The target is ribosome-binding factor A from Pseudomonadota, a protein that helps the small ribosomal subunit mature. The site combines helices, a strand and loops, and the binder is a 125-residue nanobody.

Target sequence: MQEPFNKINLRSKRGFKIADHIRKTVSEIVRAKVRDPRVNTVTITDVEMTYDISIAKIFYSVYPWSENSLKEAHAGLHSSKKFIRMQLGKELTCYKIPQLTFKLDTSLDHGDRINELLNRISE

Starting nanobody: DVQLVESGGGLVNPGGSLRLSCAASGRSISNYVMGWFRQAPGKEREFVVAIVFGIILDDAVSLEGRFTISRDNAKNTVYLQINSLRPEDTAVYYCASVLFLRIKHYSEPSSFDYWGQGTLVTVSS

A model of the two together, with the target as the first chain:
Amino acid sequence: MQEPFNKINLRSKRGFKIADHIRKTVSEIVRAKVRDPRVNTVTITDVEMTYDISIAKIFYSVYPWSENSLKEAHAGLHSSKKFIRMQLGKELTCYKIPQLTFKLDTSLDHGDRINELLNRISE
Amino acid sequence: DVQLVESGGGLVNPGGSLRLSCAASGRSISNYVMGWFRQAPGKEREFVVAIVFGIILDDAVSLEGRFTISRDNAKNTVYLQINSLRPEDTAVYYCASVLFLRIKHYSEPSSFDYWGQGTLVTVSS
């Protein structure tokens, strides 16, 4: 099976550098500047940009891995989106500030959720 | 075990709309990630959209926002609304599920434990 080569070529080197900068900056903003306690469970894991650099897709995970943490994170990030974008704009002086979308990252191995499953089974 | 049965597929004209249903039985789907995948002839099964706890998991760039998932826990059913249908949307559409605690990559078919048999959507050219 041959992977579609054009998907790999769809990311520019400039887009990748901007995405990495945004990832680091948004991580700092969420950790240090957002005061909504509903984002306390959030870790920023990755950022992907659209081709024209108009949208930043910001991936996040939550700890603990639970319904409550997920709902709080979703609500807190959406409530804080404008603030996060404003703070990000102070760091992106050379180009337009992208629109932000937050996407849940489910790919991380969460050892705690495995232990939770085992504990429930043994009780 | 969860059993999943899709319905609502059929033949439609370009620009039309369909609502697919995925009726679940055996267990409540309230703690499951519920997803839709599709497979066109000669192609690999591809992710369309998923939902967990009312939070939509999607790849909107590839699908241009034409696909909307919803969930009715009282009916134990998941829906896929497909708008502005195009001939390239012709595929078998599959419903899939996995416990929230077990999910890894929601865009990968291998992450899902339970699958329906699929429902065919044909968009005339």
């Amino acid at each position: 099976m041959q992977e579609p080569f054009n998907k790999i070529n769809l990311r520019s080197k400039r887009g990748f550098k901007i995405a990495d900068h945004i990832r680091k900056t948004v991580s700092e903003i969420v950790r240090a500047k957002v005061r909504d306690p509903r984002v306390n469970t959030v870790t920023i894991t990755d950022v992907e940009m659209t081709y024209d650099i108009s949208i930043a897709k910001i991936f996040y995970s939550v700890y603990p891995w639970s319904e409550n943490s997920l709902k709080e994170a979703h609500a807190g990030l959406h409530s804080s989106k404008k603030f996060i974008r404003m703070q990000l704009g102070k760091e992106l002086t050379c180009y337009k500030i992208p629109q932000l979308t937050f996407k849940l990252d489910t790919s991380l191995d969460h050892g705690d959720r495995i232990n939770e499953l085992l504990n429930r089974i043994s009780e | 075990d969860v059993q999943l049965v899709e319905s609502g597929g059929g033949l439609v004209n370009p620009g039309g709309s369909l609502r697919l249903s995925c009726a679940a039985s055996g267990r409540s789907i309230s703690n499951y990630v519920m997803g839709w995948f599709r497979q066109a002839p000669g192609k690999e099964r591809e992710f369309v959209v998923a939902i967990v706890f009312g939070i939509i998991l999607d790849d909107a760039v590839s699908l241009e926002g034409r696909f909307t998932i919803s969930r009715d826990n009282a009916k134990n059913t998941v829906y896929l609304q497909i708008n502005s249908l195009r001939p390239e949307d012709t595929a078998v559409y599959y419903c899939a599920s996995v416990l929230f605690l077990r999910i890894k990559h929601y865009s990968e078919p291998s992450s899902f434990d339970y699958w329906g048999q699929g429902t065919l959507v044909t968009v005339s050219s």

Numbering runs sequentially along each chain, not by an antibody scheme. On the target, the site includes a hydrophobic patch around Trp65, Leu70 and Leu104, a polar loop bearing Thr106, Ser107 and Asp109, and a helix presenting Arg113, Glu116, Leu117 and Arg120. All structures and outcomes here are computed, not measured. Below, residues belong to the binder unless marked as the target's.

Would Phe53→Arg + Phe100→Thr + Lys104→Thr help or hurt the interaction? In CDR2, Phe53 rests against target Glu67 and Leu70. In CDR3, Phe100 contacts target Trp65, Ser66 and Leu70, while Lys104 makes backbone hydrogen bonds with target Thr106 and Ser107.

Prediction: Hurt, badly. No reliable bound arrangement emerges. Stripping two aromatic rings from a hydrophobic patch is a plausible cause, though the three substitutions cannot be judged separately.

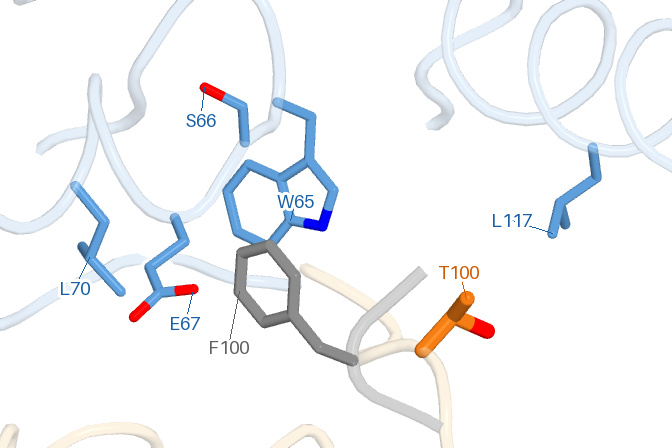
Phe100→Thr overlaid on the earlier pose, with the old side chain gray, the new one orange, and target residues including Trp65 and Leu70 blue. Dashes in these pictures mark polar contacts in a single prediction; the text follows the consensus of the predictions, so the two can differ.

Is the interaction likely to be reinforced by Phe100→Trp + Tyr106→Phe? Besides its packing, Phe100 makes a backbone hydrogen bond with target Trp65, and Tyr106 in CDR3 touches and hydrogen-bonds to target Thr106.

Prediction: No, likely severely undermined. The nanobody cannot be placed with confidence. Tryptophan may be too bulky for the patch, but losing the tyrosine hydroxyl could also matter.

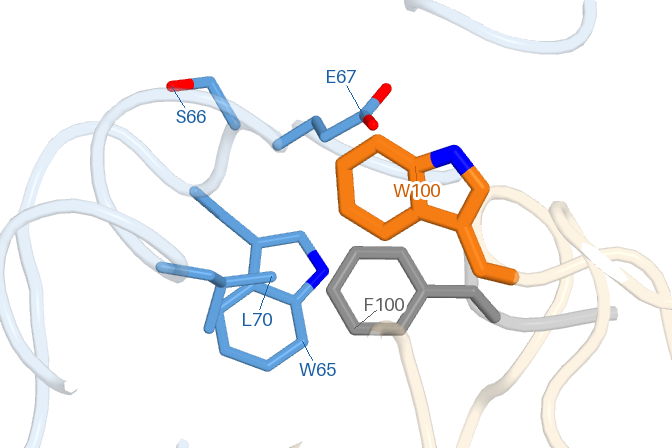
Phe100→Trp beside target Trp65, Ser66, Glu67 and Leu70.

Good or bad for binding: Leu101→Ile + Arg102→Leu? In CDR3, Leu101 only grazes target Trp65 and Leu117, and Arg102 has no consistent partner.

Prediction: Good, and this variant becomes the running best. Ile101 meets target Glu116. Leu102 lies against target Arg113, Glu116 and Leu117, with a backbone hydrogen bond to that arginine, which Lys104 now also touches. Leucine probably suits the nonpolar parts of these helix side chains better than another positive charge does, although neither substitution is tested alone.

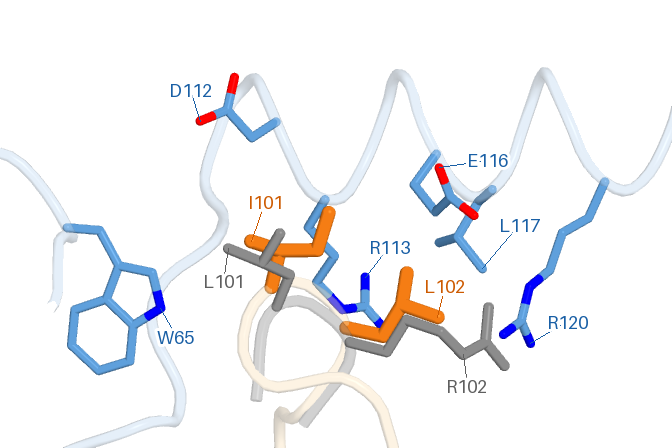
Leu101→Ile + Arg102→Leu beside target Arg113, Glu116 and Leu117.

What is the consequence of Lys104→Glu for target engagement? In the running best, Lys104 forms a salt bridge with target Asp109 and contacts target Thr106, Ser107 and the like-charged Arg113.

Prediction: Probably much weaker engagement. No dependable pose remains. Although glutamate might seem a good partner for the nearby arginine, it likely turns attraction to target Asp109 into repulsion.

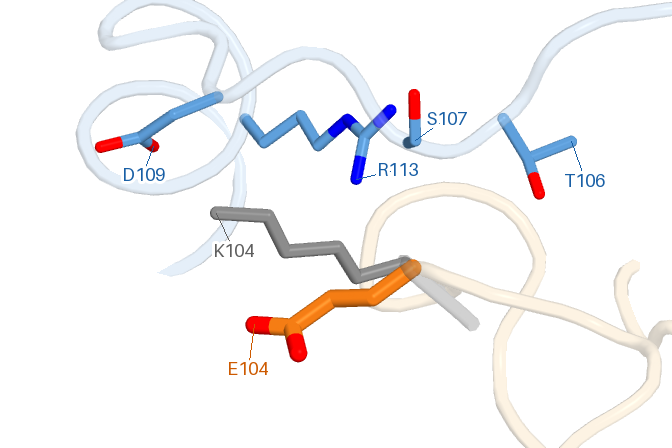
Lys104→Glu near target Ser107, Asp109 and Arg113.

Should Tyr106→Glu go into the affinity-maturation round? The tyrosine currently just leans on target Thr106.

Prediction: Yes; it seems to boost binding and joins the running best. Glu106 hydrogen-bonds to target Thr106, and His105 gains backbone hydrogen bonds with the same residue. Lys104 gives up its bond there, and Leu102 stops packing against target Arg113. A smaller, polar side chain may let CDR3 pair more snugly with the target's loop.

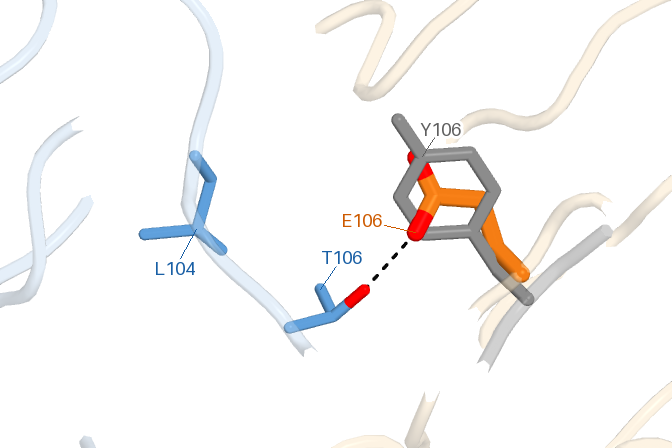
Tyr106→Glu with target Leu104 and Thr106.

For the Lys104→His + His105→Asn variant, in which direction does binding move, if at all? Lys104 pairs with target Asp109, while His105 hydrogen-bonds to target Thr106 and touches target Ser107.

Prediction: Downward: binding deteriorates sharply. His104 and Asn105 make main-chain hydrogen bonds with target Ser107 and Thr106, respectively, but the salt bridge disappears and the nanobody shifts. Leu102 trades its previous helix contacts for target Ile114. Histidine, shorter and mostly neutral, probably cannot anchor the loop as lysine does, though the asparagine may share the blame.

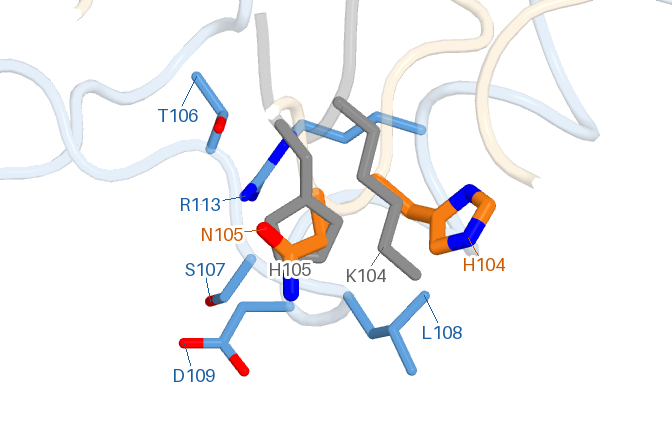
Lys104→His + His105→Asn near target Thr106, Ser107, Asp109 and Arg113.

Would His105→Asn alone help or hurt the interaction? The histidine sits against target Ser107 and bonds through backbone atoms with target Thr106.

Prediction: Hurt. Asn105 keeps the main-chain pairing with target Thr106 but loses the additional hydrogen bonding there and the contact with target Ser107, perhaps because it fills less space. The setback is smaller than with the preceding pair, suggesting that Lys104→His does harm of its own.

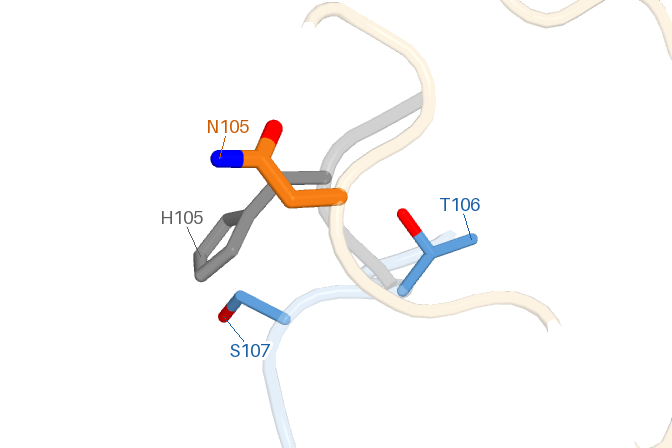
His105→Asn beside target Thr106 and Ser107.

Is the interaction likely to be reinforced by Leu99→Pro? Near the start of CDR3, Leu99 merely brushes target Glu116 and Arg120.

Prediction: No, likely undermined. Pro99 makes no lasting contact, and Lys104 no longer meets target Arg113. Proline restricts the backbone, so it may alter how residues farther along the loop are presented.

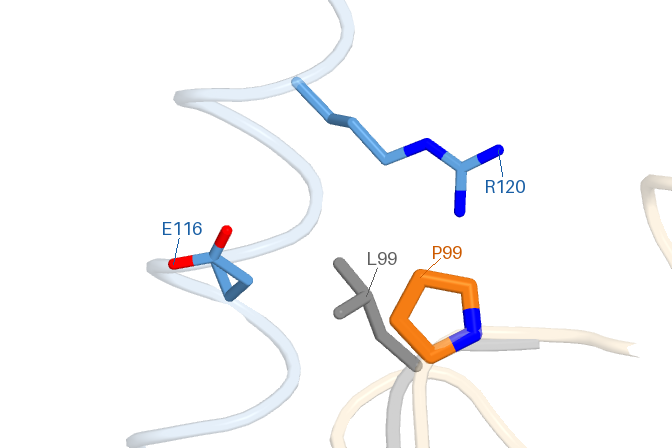
Leu99→Pro with target Glu116 and Arg120.

Good or bad for binding: Phe100→Leu? The ring nestles among target Trp65, Ser66, Leu70 and Leu104.

Prediction: Very bad. The complex has no convincing arrangement. Since this substitution stands alone and leucine is also nonpolar, the patch appears to need the size and flat shape of phenylalanine as well as its hydrophobicity.

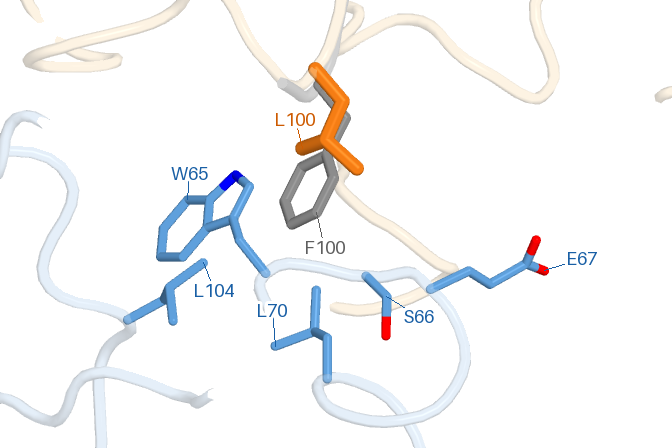
Phe100→Leu overlaid on the earlier pose, near target Trp65, Leu70 and Leu104.

What does Asp59→Phe + Lys104→His do to target engagement? Asp59 in CDR2 has no regular contact with the target, whereas Lys104 meets target Ser107, Asp109 and Arg113.

Prediction: Probably far weaker engagement. Phe59 finds no partner, and His104 makes a main-chain bond with target Ser107 in place of the salt bridge. Ile101 gains contact with target Leu117, but Phe100 and Leu102 lose their backbone hydrogen bonds. The missing positive charge is again a likely contributor.

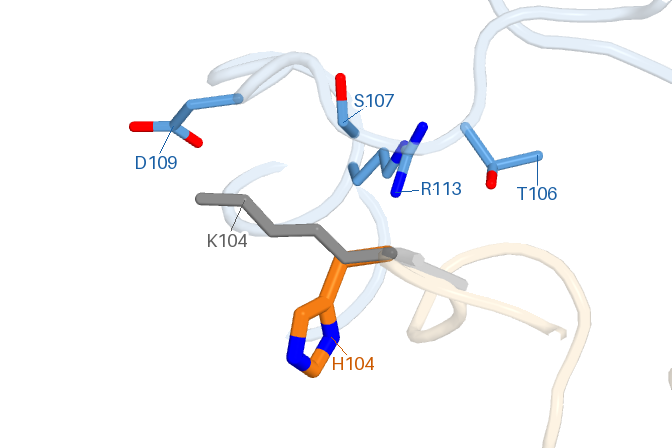
Lys104→His beside target Ser107, Asp109 and Arg113.

Should Leu57→Tyr + Lys104→Asp + Asp113→Tyr go into the affinity-maturation round? Leu57 in CDR2 touches target Leu104, while Lys104 and Asp113 in CDR3 form salt bridges with target Asp109 and Arg120, respectively.

Prediction: No; it seems to undermine binding greatly. No trustworthy pose is found. Neither original salt bridge is possible with these side chains, which may explain the loss, and the effect of the larger residue at position 57 is unresolved.

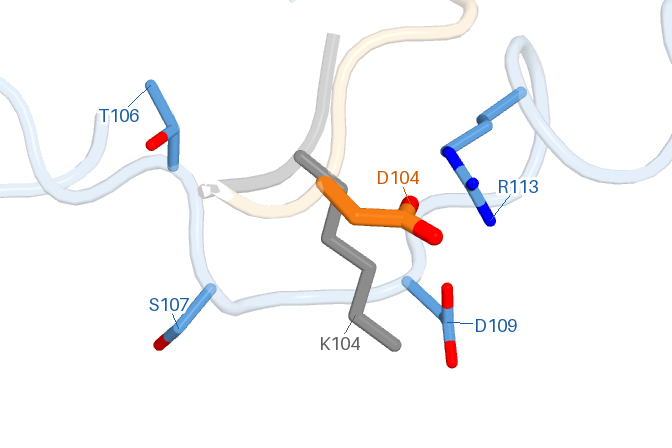
Lys104→Asp overlaid on the earlier pose, near target Asp109 and Arg113.

For Leu102→Pro + Lys104→Gly + His105→Pro, what is the direction of any change in binding? Leu102 lies against target Glu116 and Leu117, and the other two line the target's loop at Thr106, Ser107 and Asp109.

Prediction: Steeply downward. The nanobody's placement becomes uncertain. Proline lacks a backbone hydrogen-bond donor and glycine offers no side chain, so together they probably distort this segment while removing its grip.

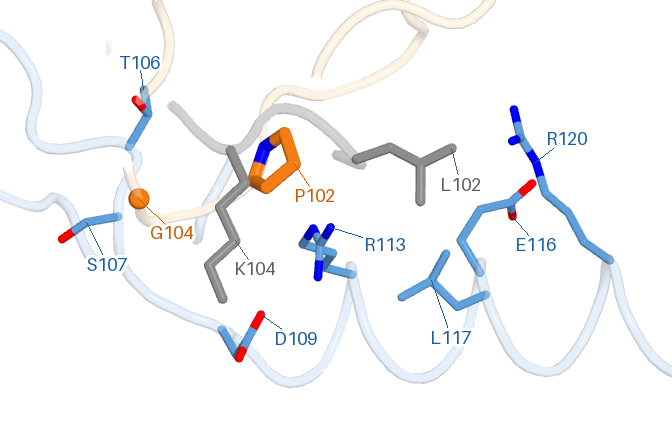
Leu102→Pro + Lys104→Gly overlaid on the earlier pose, near target Asp109, Arg113, Glu116 and Leu117.

Would Ile29→Leu help or hurt the interaction? Ile29 lies in CDR1 and makes no sustained contact with the target.

Prediction: Hurt, considerably. Leu29 makes none either, so the contacts do not explain the result. An effect on the nanobody's internal packing is one possibility.

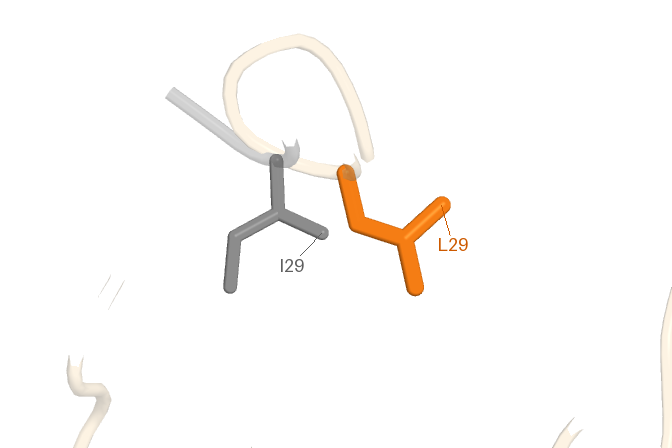
Ile29→Leu, with no target residue near enough to draw.

Is the interaction likely to be reinforced by Leu99→Pro + Ile101→Leu + Lys104→Gln? Leu99 skims the target's helix, Ile101 rests on target Glu116, and Lys104 pairs with target Asp109.

Prediction: No, likely heavily undermined. Pro99 has no stable partner, and Gln104 only grazes the target's loop. Leu101 takes over the backbone hydrogen bond to target Arg113 from Leu102, which also loses touch with target Glu116. Neutral glutamine probably cannot replace lysine's charge, though all three substitutions may contribute.

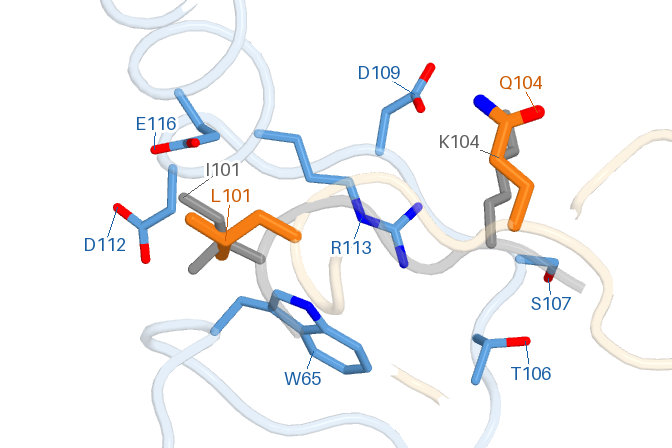
Ile101→Leu + Lys104→Gln near target Asp109, Arg113 and Glu116.

Good or bad for binding: Asp59→Phe + Leu99→Pro + His105→Asn? Asp59 has no steady partner, Leu99 lightly touches target Glu116 and Arg120, and His105 engages target Thr106 and Ser107.

Prediction: Good, and all three enter the running best. Asn105 now preserves all the histidine's contacts, and Glu106 adds packing against target Thr106. Pro99 just reaches target Arg120, while Phe59 remains unengaged. Two of these substitutions fare worse alone, so the gain probably depends on the combination, perhaps through loop shape. The contacts explain little of it.

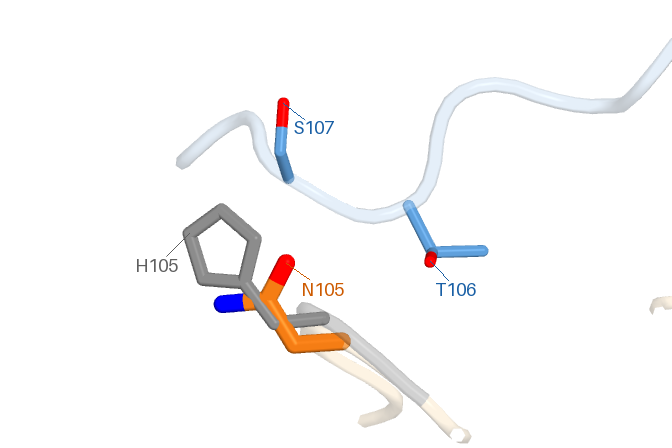
His105→Asn with target Thr106 and Ser107.

The best design overall carries Asp59→Phe + Leu99→Pro + Leu101→Ile + Arg102→Leu + His105→Asn + Tyr106→Glu. It is predicted to bind far better than the starting nanobody, with a confidently modelled interface.

Final sequence: DVQLVESGGGLVNPGGSLRLSCAASGRSISNYVMGWFRQAPGKEREFVVAIVFGIILDFAVSLEGRFTISRDNAKNTVYLQINSLRPEDTAVYYCASVPFILIKNESEPSSFDYWGQGTLVTVSS

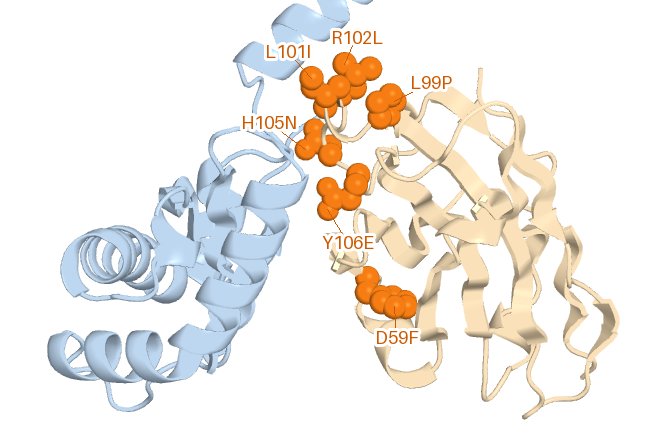
The whole final complex, with the target pale blue, the binder pale orange, and side chains that differ from the start as orange spheres.

The predictions favor a binder whose CDR3 spans the target's hydrophobic patch, polar loop and helix. Position 100 calls for phenylalanine against target Trp65, Leu70 and Leu104, and position 104 for lysine opposite target Asp109. Aliphatic Ile101 and Leu102, as a pair, suit the helix around target Glu116 and Leu117. Glutamate is favored at 106, where it hydrogen-bonds to target Thr106 and, in the final design, forms a salt bridge with target Lys103. Position 105 should maintain backbone pairing with target Thr106, using histidine or, alongside Phe59 and Pro99, asparagine.

Hydrophobic Phe53, Ile55 and Leu57 in CDR2 and the salt bridge from Asp113 to target Arg120 support the modelled interface, though none is varied alone. The predictions argue against replacing Phe100, putting an acidic or neutral residue at 104, and assuming that a conservative substitution outside the interface, such as Ile29→Leu, is harmless.